Designing a nanobody against a DUF1492 domain

The surface this nanobody covers combines the first residues of the target chain, which lead into a helix, with helical stretches from its middle and far end. It offers both greasy side chains and charged or polar ones. The target is a DUF1492 domain-containing protein from Eubacteriales.

Target sequence: MADLSPAEILLDSLVPAQRLIKRLQDILKAPVPYVGIDLSQPTKAKIAAFQDNIQSRIDELTAQREKIVGLVKLIPDTTARTVIELRYGLTGSGCQKVPWLDMEELMNYGRHSIFRYHRKGVDQLNQILENGS

Starting nanobody: QVQLQESGGGLVQAGGSLRLSCTYSGQIPSASPNGWFRQAPGKERETVATILSGFGIIQYADAVKGRFTISRDNAKDTVYLEMNSLKPEDTAVYYCASGRGTSSGRTKINWGQGTQVTVSS

In silico complex, binder last:
């Protein structure tokens, strides 16, 4: 349908990226299980290479996410920017969208106003992307 | 105005592979997404895959995950859809499309004319 909105694609990527970053960080924190690992080769070097690959992926996802967050901060309407930042978890862990019902309470706005400012934020982000191209 | 032209469709047996190409006229910014869509007879057009290469974002419909790969070659002004392990239910007209933000903030979608893919059992 209208699945090719640049802003909506960027925004919809934020929570999944943060969840993946969190999962990869948890992998790096977990103890390395030596049971079942082939010890006929330098295990220390294999573990380090695995950890470097995971860290490289974290760095890539983080840089992508920071680029999008930087664009969100450029949204000129302050209320629209706030709705976008809250909706996509940028004021918290980033691992969950704030449900629309919770948005109404957090901002003390009715559903219509929340949706209107969300649309305005998306439109302004699309304008930023077009001008920056 | 950007114009898009699909190629690579055809008749293939189930389990086979095809590579669709979408060549576009003019520069599509890296912040502008590209997509492949399909429409089978009697069904609504559906998203197959999207790519926003400037941000490394790729998405697939569940029905094609692991079998299809979308990619973009900026040097050739071309977007590809590599389709492997094709099934009869993949039979459809495939459309490429490009999305771009406008001055109003609305999204303008430019569509190709479509290419037929038929997968025989």
């Amino acid at each position: 349908m209208a699945d090719l909105s640049p802003a909506e694609i960027l925004l919809d990527s934020l929570v999944p990226a943060q969840r993946l970053i969190k999962r990869l960080q948890d992998i790096l924190k977990a103890p390395v299980p030596y049971v079942g690992i082939d010890l006929s080769q330098p295990t220390k070097a294999k573990i380090a290479a695995f950890q470097d690959n995971i860290q490289s992926r974290i760095d890539e996802l983080t840089a992508q996410r920071e680029k999008i967050v930087g664009l969100v901060k450029l949204i000129p309407d302050t209320t629209a920017r706030t709705v976008i930042e809250l909706r996509y978890g940028l004021t918290g862990s980033g691992c969950q969208k704030v449900p629309w019902l919770d948005m109404e309470e957090l901002m003390n706005y009715g559903r219509h106003s929340i949706f209107r400012y969300h649309r305005k934020g998306v439109d302004q982000l699309n304008q930023i992307l077009e001008n920056g191209s | 105005q950007v114009q898009l032209q699909e190629s690579g469709g055809g008749l293939v047996q189930a389990g086979g592979s095809l590579r669709l190409s979408c060549t576009y006229s003019g520069q599509i910014p890296s912040a502008s997404p590209n997509g492949w869509f399909r429409q089978a007879p009697g069904k609504e057009r559906e998203t197959v895959a999207t790519i926003l290469s400037g941000f490394g974002i790729i998405q697939y419909a569940d029905a094609v995950k692991g079998r299809f790969t979308i990619s973009r070659d900026n040097a050739k002004d071309t977007v590809y859809l590599e389709m492997n392990s094709l099934k009869p239910e993949d039979t459809a007209v495939y459309y490429c499309a490009s999305g771009r933000g406008t001055s109003s903030g609305r999204t303008k979608i430019n569509w190709g004319q479509g290419t037929q893919v038929t997968v025989s059992s």

Every structure and change in binding described here comes from a computer prediction, with nothing measured at the bench. Residues are numbered sequentially along each chain, not by an antibody scheme. Mutations are always in the nanobody, and each design is made from and compared with the parent, the best design so far.

What happens with asparagine in place of Pro29, lysine in place of Gly35 and tyrosine in place of Arg100? The design comes out far behind in the prediction, with no reliable placement on the target. In CDR3, Arg100 forms a salt bridge with target Glu130 that uncharged tyrosine cannot keep. Lysine may also crowd target Leu4, which Gly35 grazes, while Pro29 has no steady contact to lose.

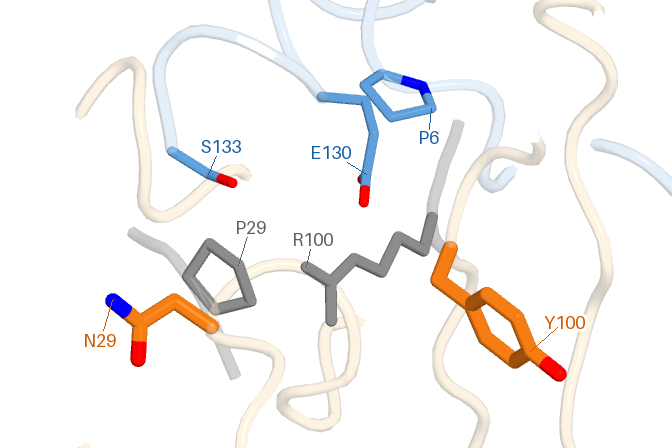
Tyrosine in place of Arg100 and asparagine in place of Pro29, overlaid on the parent's pose near target Pro6, Glu130 and Ser133, with old side chains gray, new ones orange and target residues blue. Each close-up shows one of several predicted models, with close polar atoms joined by dashes; the description keeps to bonds found in a majority of the models.

How about tyrosine in place of Thr50, histidine in place of Ile57 and asparagine in place of Gly105? By the model, this design is much less likely to bind, and its position is uncertain. Ile57 lies against target Ile9, Leu10 and Ser13, a mostly greasy patch that may suit histidine poorly. Thr50 skims target Leu4 and Gly105 makes a backbone hydrogen bond to target Asn126, so added bulk at either could also matter.

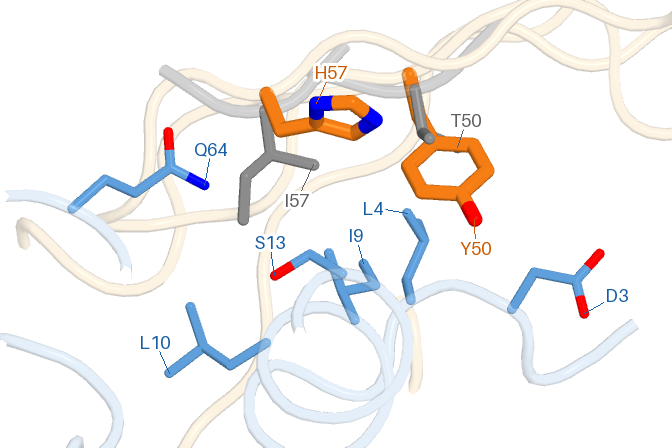
Histidine in place of Ile57 and tyrosine in place of Thr50, overlaid on the parent's pose near target Leu4, Ile9, Leu10 and Ser13.

How does CDR3 respond to arginine in place of Thr102, isoleucine in place of Thr107 and tyrosine in place of Ile109? The design scores far below the parent and finds no convincing pose. Thr107 rests on target Ser5 and Ile109 on target Leu4, while Thr102 has no steady partner. Larger side chains may disturb the loop's fit at the start of the target chain.

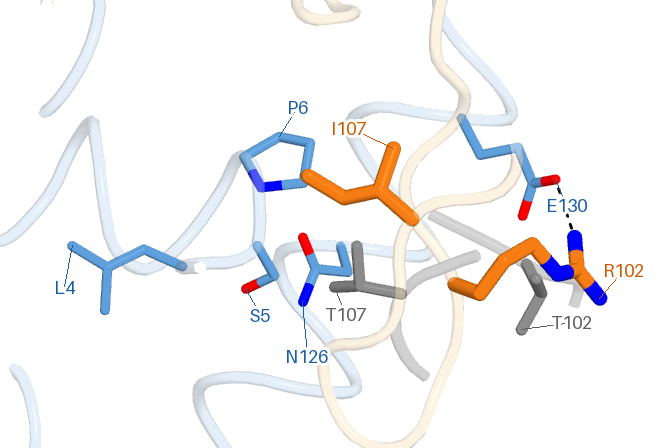
Isoleucine in place of Thr107 and arginine in place of Thr102, with target Leu4, Ser5, Asn126 and Glu130.

What comes of leucine in place of Phe55 and methionine in place of Ile109? The pair is predicted to be very harmful, leaving the complex poorly defined. From CDR2, the Phe55 ring touches target Leu10, Lys67, Leu71 and Leu129, joining distant parts of the chain. Leucine is also hydrophobic but may fill that space less well, although the change beside target Leu4 could share the blame.

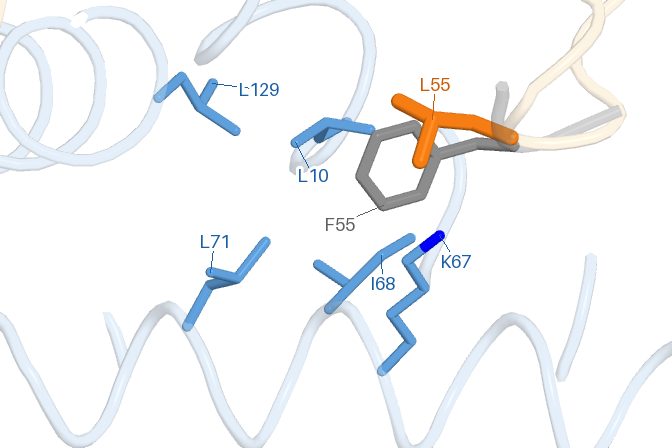
Leucine in place of Phe55, overlaid on the parent's pose among target Leu10, Lys67, Ile68, Leu71 and Leu129.

What about tyrosine in place of Ala31 and asparagine in place of Ser98? This design comes out ahead in the prediction and becomes the parent. In CDR1, Ala31 only brushes target Pro6 and Leu129, whereas tyrosine lies against target Leu129, Glu130 and Ser133 and hydrogen bonds to the latter two. Asn98 grazes target Leu4 just as serine does, so the ring's longer reach is the likelier explanation, though it is not tested alone.

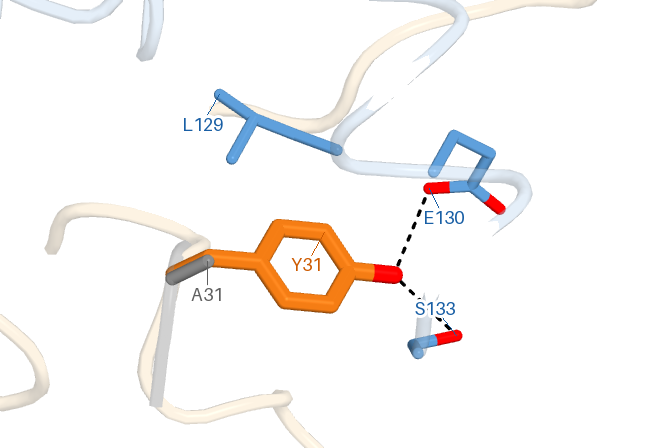
Tyrosine in place of Ala31, with target Leu129, Glu130 and Ser133.

What follows from leucine in place of Gly35 and arginine in place of Ser104? The design falls far behind in the prediction, without a trustworthy pose. Gly35 lightly touches target Leu4, and Ser104 does the same with target Asp123 and Gln127. Such faint contacts need not mean spare room, and either larger residue may clash or reshape the nanobody.

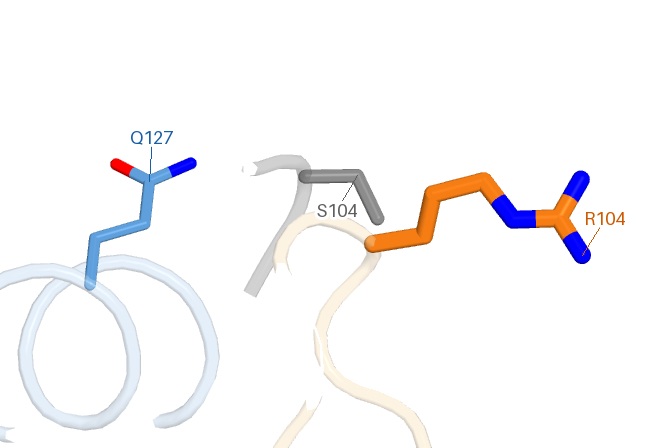
Arginine in place of Ser104, with target Gln127.

Where do leucine in place of Tyr31, serine in place of Phe55, leucine in place of Ser104 and serine in place of Gly105 lead? They make binding far less likely by the model, which cannot settle on a placement. Both the ring beside the target's tail and the ring among its leucines are gone, probably a large loss of hydrophobic contact. The CDR3 mutations near target Asn126 and Gln127 may add to it.

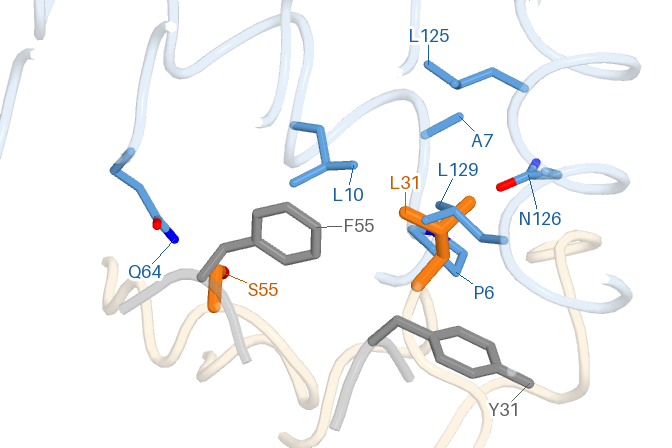
Serine in place of Phe55 and leucine in place of Tyr31, overlaid on the parent's pose near target Pro6, Leu10, Gln64 and Leu129.

What is the effect of phenylalanine in place of Tyr31, valine in place of Pro33, leucine in place of Thr107 and serine in place of Ile109? Together they are predicted to be harmless but no help, so the parent stays. Phe31 touches target Gly132 and Ser133 without tyrosine's hydrogen bonds, and Gly105 loses its bond to target Asn126. Val33 keeps proline's contacts with target Leu4, Pro6 and Ile9. Ser109 largely lets go of Leu4, but Leu107, Ala97 and Trp111 now meet it, so gains and losses may cancel.

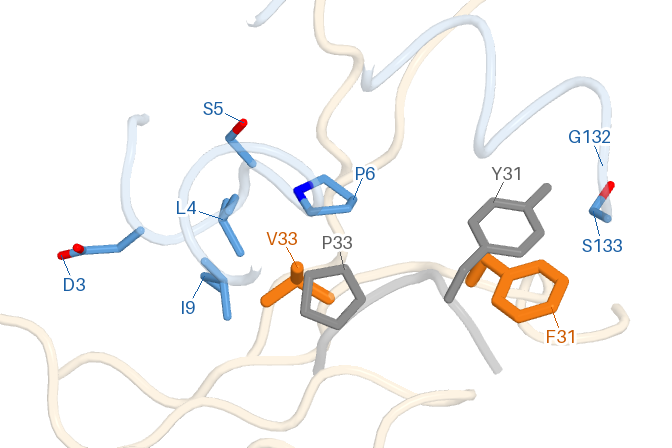
Phenylalanine in place of Tyr31 and valine in place of Pro33, with target Leu4, Pro6, Ile9, Gly132 and Ser133.

How do tyrosine in place of Phe55, alanine in place of Gly99 and arginine in place of Gly101 fare? The design scores far below the parent, and no dependable pose emerges. Tyrosine would bring a hydroxyl into the largely hydrophobic site around target Leu10, Ile68, Leu71 and Leu129. Gly99 sits close to target Leu4 and Pro6, and Gly101 to target Glu130, so crowding there is also possible.

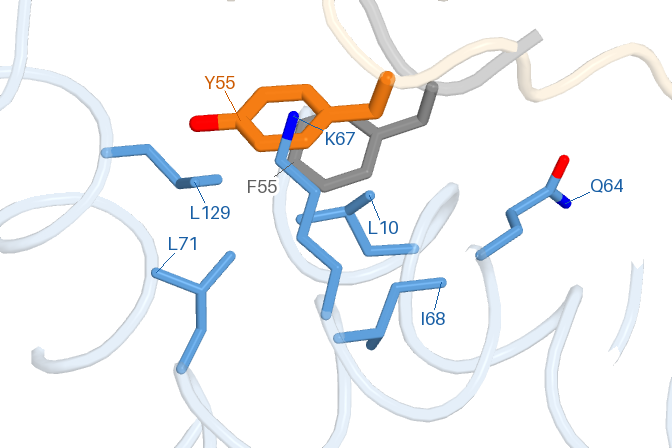
Tyrosine in place of Phe55, with target Leu10, Lys67, Ile68, Leu71 and Leu129.

What do valine in place of Pro33, alanine in place of Gly101 and arginine in place of Ser103 do? The set is predicted to be helpful and is carried forward. Ala101 turns a glancing touch into contact with target Asn126 and Glu130. Val33 still covers target Leu4, Pro6 and Ile9, and Arg103 keeps the backbone hydrogen bond to target Gln127. Leu52 gains target Pro6 and Ala97 gains target Leu4, while Tyr31 gives up hydrogen bonds and reaches target Gly132. Closer packing may outweigh those bonds, but no single mutation can be credited.

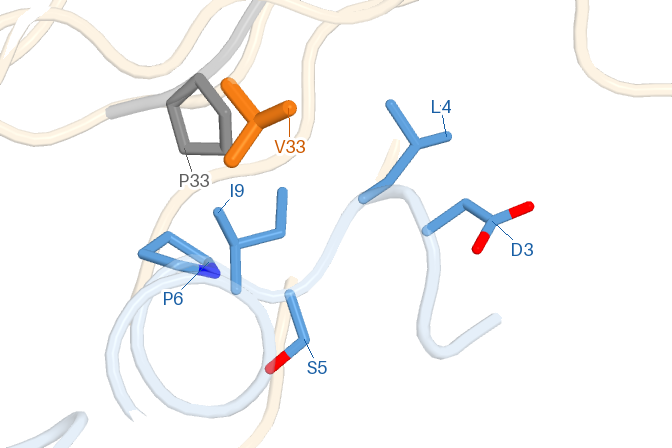
Valine in place of Pro33, with target Leu4, Pro6 and Ile9.

And alanine in place of Ser32 with isoleucine in place of Gly99? The prediction puts this design far behind. Ala32 grazes target Pro6 as before. Ile99 presses on target Leu4 and Arg100 regains its salt bridge to target Glu130, but Val33 loses Leu4, and framework residues Phe37 and Thr47 lose their contact and hydrogen bond, respectively, with target Asp3. Isoleucine may be displacing the start of the target chain.

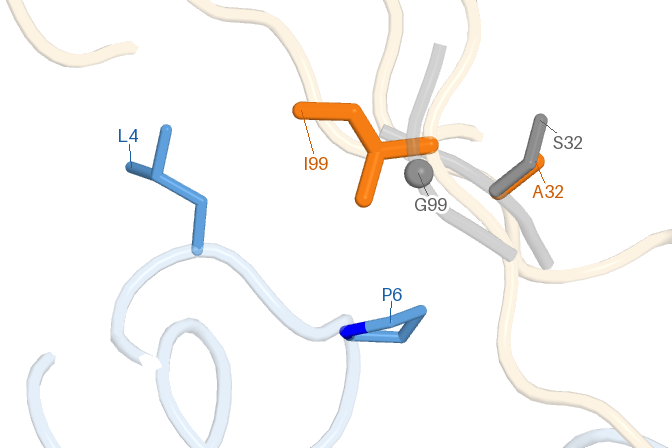
Isoleucine in place of Gly99 and alanine in place of Ser32, with target Leu4 and Pro6.

What results from arginine in place of Asn98, threonine in place of Ser104, alanine in place of Gly105 and phenylalanine in place of Ile109? By the model, binding is much less likely, and the placement is unresolved. In the parent, Ser104 and Gly105 make backbone hydrogen bonds to target Gln127 and Asn126, and even small additions could alter that backbone shape. The other mutations add bulk near target Leu4.

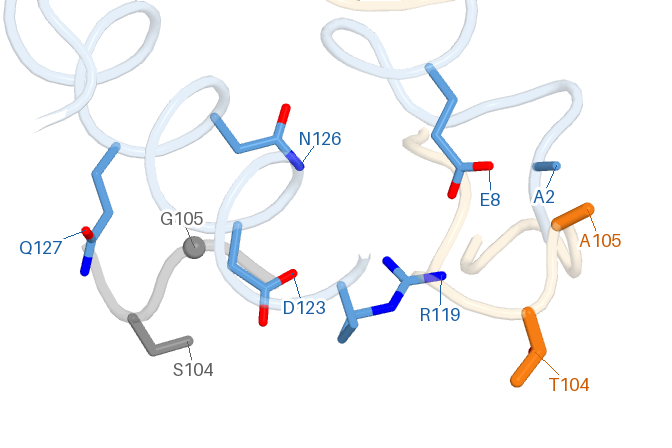
Alanine in place of Gly105 and threonine in place of Ser104, overlaid on the parent's pose near target Asp123, Asn126 and Gln127.

How about leucine in place of Ser30, threonine in place of Ala97, isoleucine in place of Thr102 and threonine in place of Arg103? These are predicted to be very harmful, with no credible pose. Threonine may fit poorly where Ala97 meets target Leu4, and branched residues could strain the loop where Arg103 bonds to target Gln127. Ser30 and Thr102 make only faint contacts, and the cause remains open.

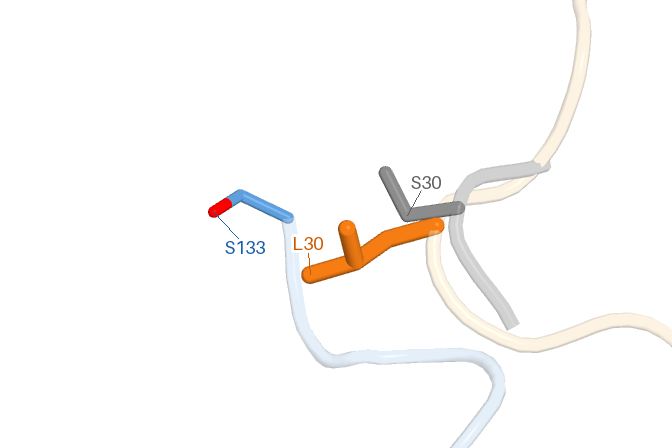
Leucine in place of Ser30, with target Ser133.

What happens with lysine in place of Ser30, leucine in place of Asn34, threonine in place of Ser53 and serine in place of Ile109? The design scores above the parent and replaces it. Lys30 reaches target Ser133 more fully, and Tyr31 gains a backbone hydrogen bond there. Ile57 shifts from target Ile9 to Gln64, while the nanobody's Gln59 takes up Ile9. Ser109 gives up most of isoleucine's contact with target Met1 and Leu4, and Thr107 loses a bond to target Asn126. Positions 34 and 53 have no steady contact before or after, so the contacts only partly explain the gain.

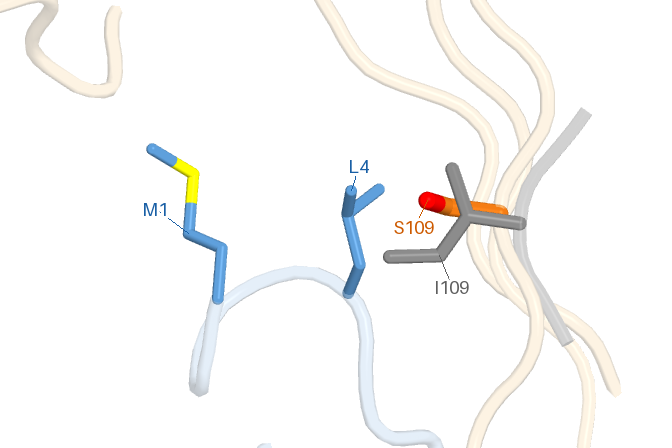
Serine in place of Ile109, with target Met1 and Leu4.

What comes of threonine in place of Val33, valine in place of Gln59 and threonine in place of Ser104? The design lands far behind in the prediction. Val59 still touches target Ile9, but Thr33 keeps only target Pro6, and Thr104 loses the bond to target Gln127. Thr47 and Ala97 also lose packing against target Asp3 and Leu4. Threonine resembles valine in shape, so its hydroxyl may be what suits this greasy patch poorly.

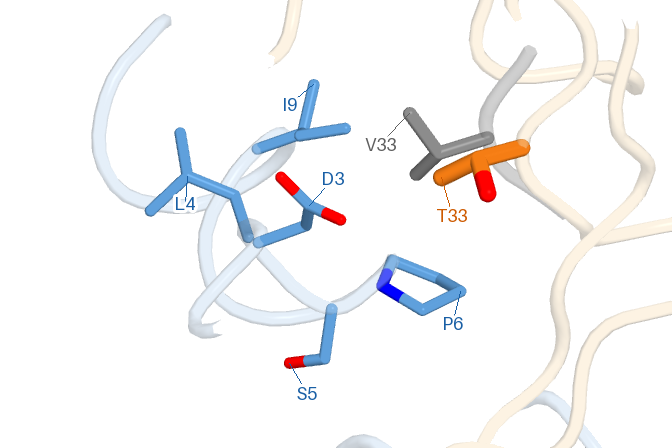
Threonine in place of Val33, with target Leu4, Pro6 and Ile9.

What about methionine in place of Val33, glutamine in place of Arg103 and threonine in place of Gly105? This design is far less likely to bind, by the model, and its pose shifts. Met33 keeps target Pro6 and Ile9 but loses Leu4, and Phe37 leaves target Met1 and Leu4. Gln103 has no steady partner, while Thr105 bonds to target Asp3 instead of Asn126. New contacts with target Gln64 and Lys67 apparently do not compensate.

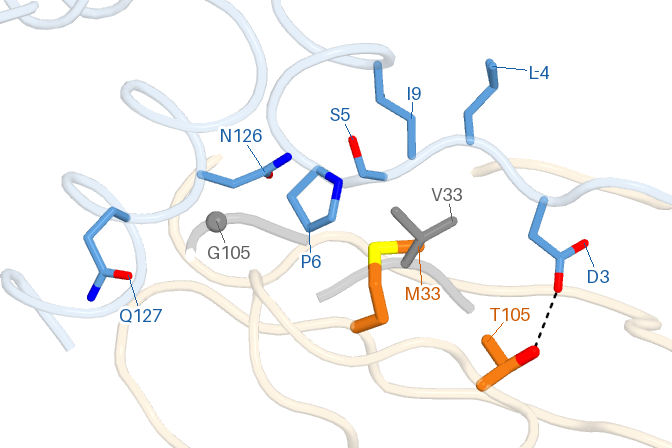
Methionine in place of Val33 and threonine in place of Gly105, with target Asp3, Leu4, Pro6, Ile9 and Asn126.

How do glutamine in place of Lys30, leucine in place of Val33, tyrosine in place of Leu52 and asparagine in place of Arg103 fare? They score far below the parent, with no well-defined complex. Val33 and Leu52 share target Pro6 and Ile9, so enlarging both may overfill that patch. The other mutations alter residues that hold target Ser133 and Gln127.

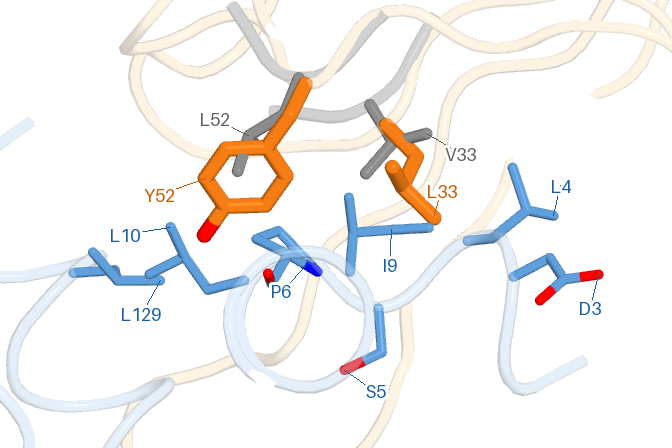
Tyrosine in place of Leu52 and leucine in place of Val33, overlaid on the parent's pose near target Leu4, Pro6, Ile9 and Leu10.

What is the effect of leucine in place of Val33 and tyrosine in place of Arg106? The pair is predicted to be very harmful, and the nanobody moves on the target. Tyr106 reaches target Glu130, where arginine has no steady contact, but Leu33 only skims target Leu4, Pro6 and Ile9. Phe37 and Thr47 lose packing at the start of the target chain, while Tyr31 and Gly54 meet target Lys67. The shift resembles the one with methionine, suggesting that position 33 needs a compact residue.

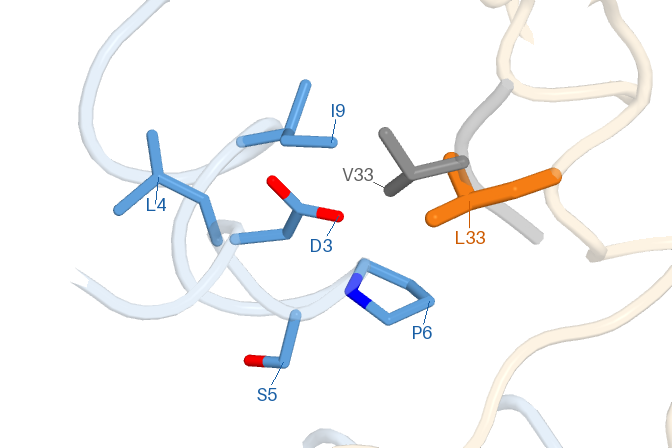
Leucine in place of Val33, with target Leu4, Pro6 and Ile9.

The best design overall carries Lys30, Tyr31, Val33, Leu34, Thr53, Asn98, Ala101, Arg103 and Ser109. It comes out far ahead of the start in the prediction, with a confidently modelled interface.

Final nanobody: QVQLQESGGGLVQAGGSLRLSCTYSGQIPKYSVLGWFRQAPGKERETVATILTGFGIIQYADAVKGRFTISRDNAKDTVYLEMNSLKPEDTAVYYCANGRATRSGRTKSNWGQGTQVTVSS

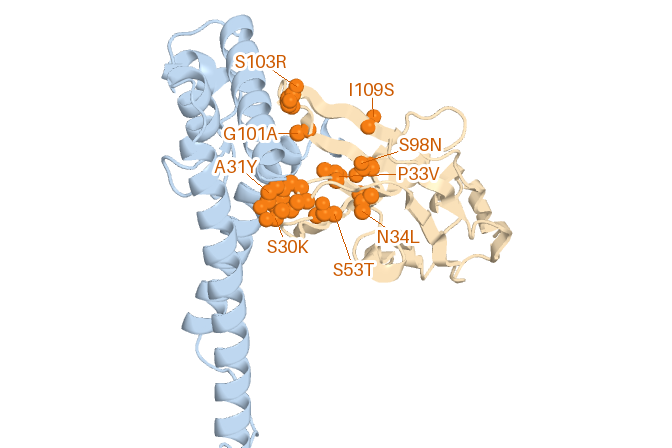
The whole final complex, with the target pale blue, the nanobody pale orange and side chains that differ from the start as orange spheres.

What does this target want from a binder? Since mutations always come in groups, each preference is an inference. The predictions favor hydrophobic cover for target Leu4, Pro6, Ile9 and Leu10, from a compact valine or proline at nanobody position 33, Leu52 and Ala97. Framework residues Phe37 and Trp111 hold target Met1 and Leu4, and Thr47 bonds to target Asp3. The predictions also favor phenylalanine at 55 among the target's leucines, Ile57 against target Ser13 and Gln64, and an aromatic ring at 31, with Lys30 beside it, at the target's tail. Along target Asn126, Gln127 and Glu130, they favor alanine at 101 and backbone hydrogen bonds from Arg103, Ser104 and Gly105. Position 109 can be as small as serine.

The predictions argue against longer or polar residues at 33, replacing Phe55, and enlarging Gly35, Gly99, Ser104 or Gly105, since every design with such a mutation falls far behind. They also disfavor gaining a contact elsewhere at the cost of the hold on the target's first residues.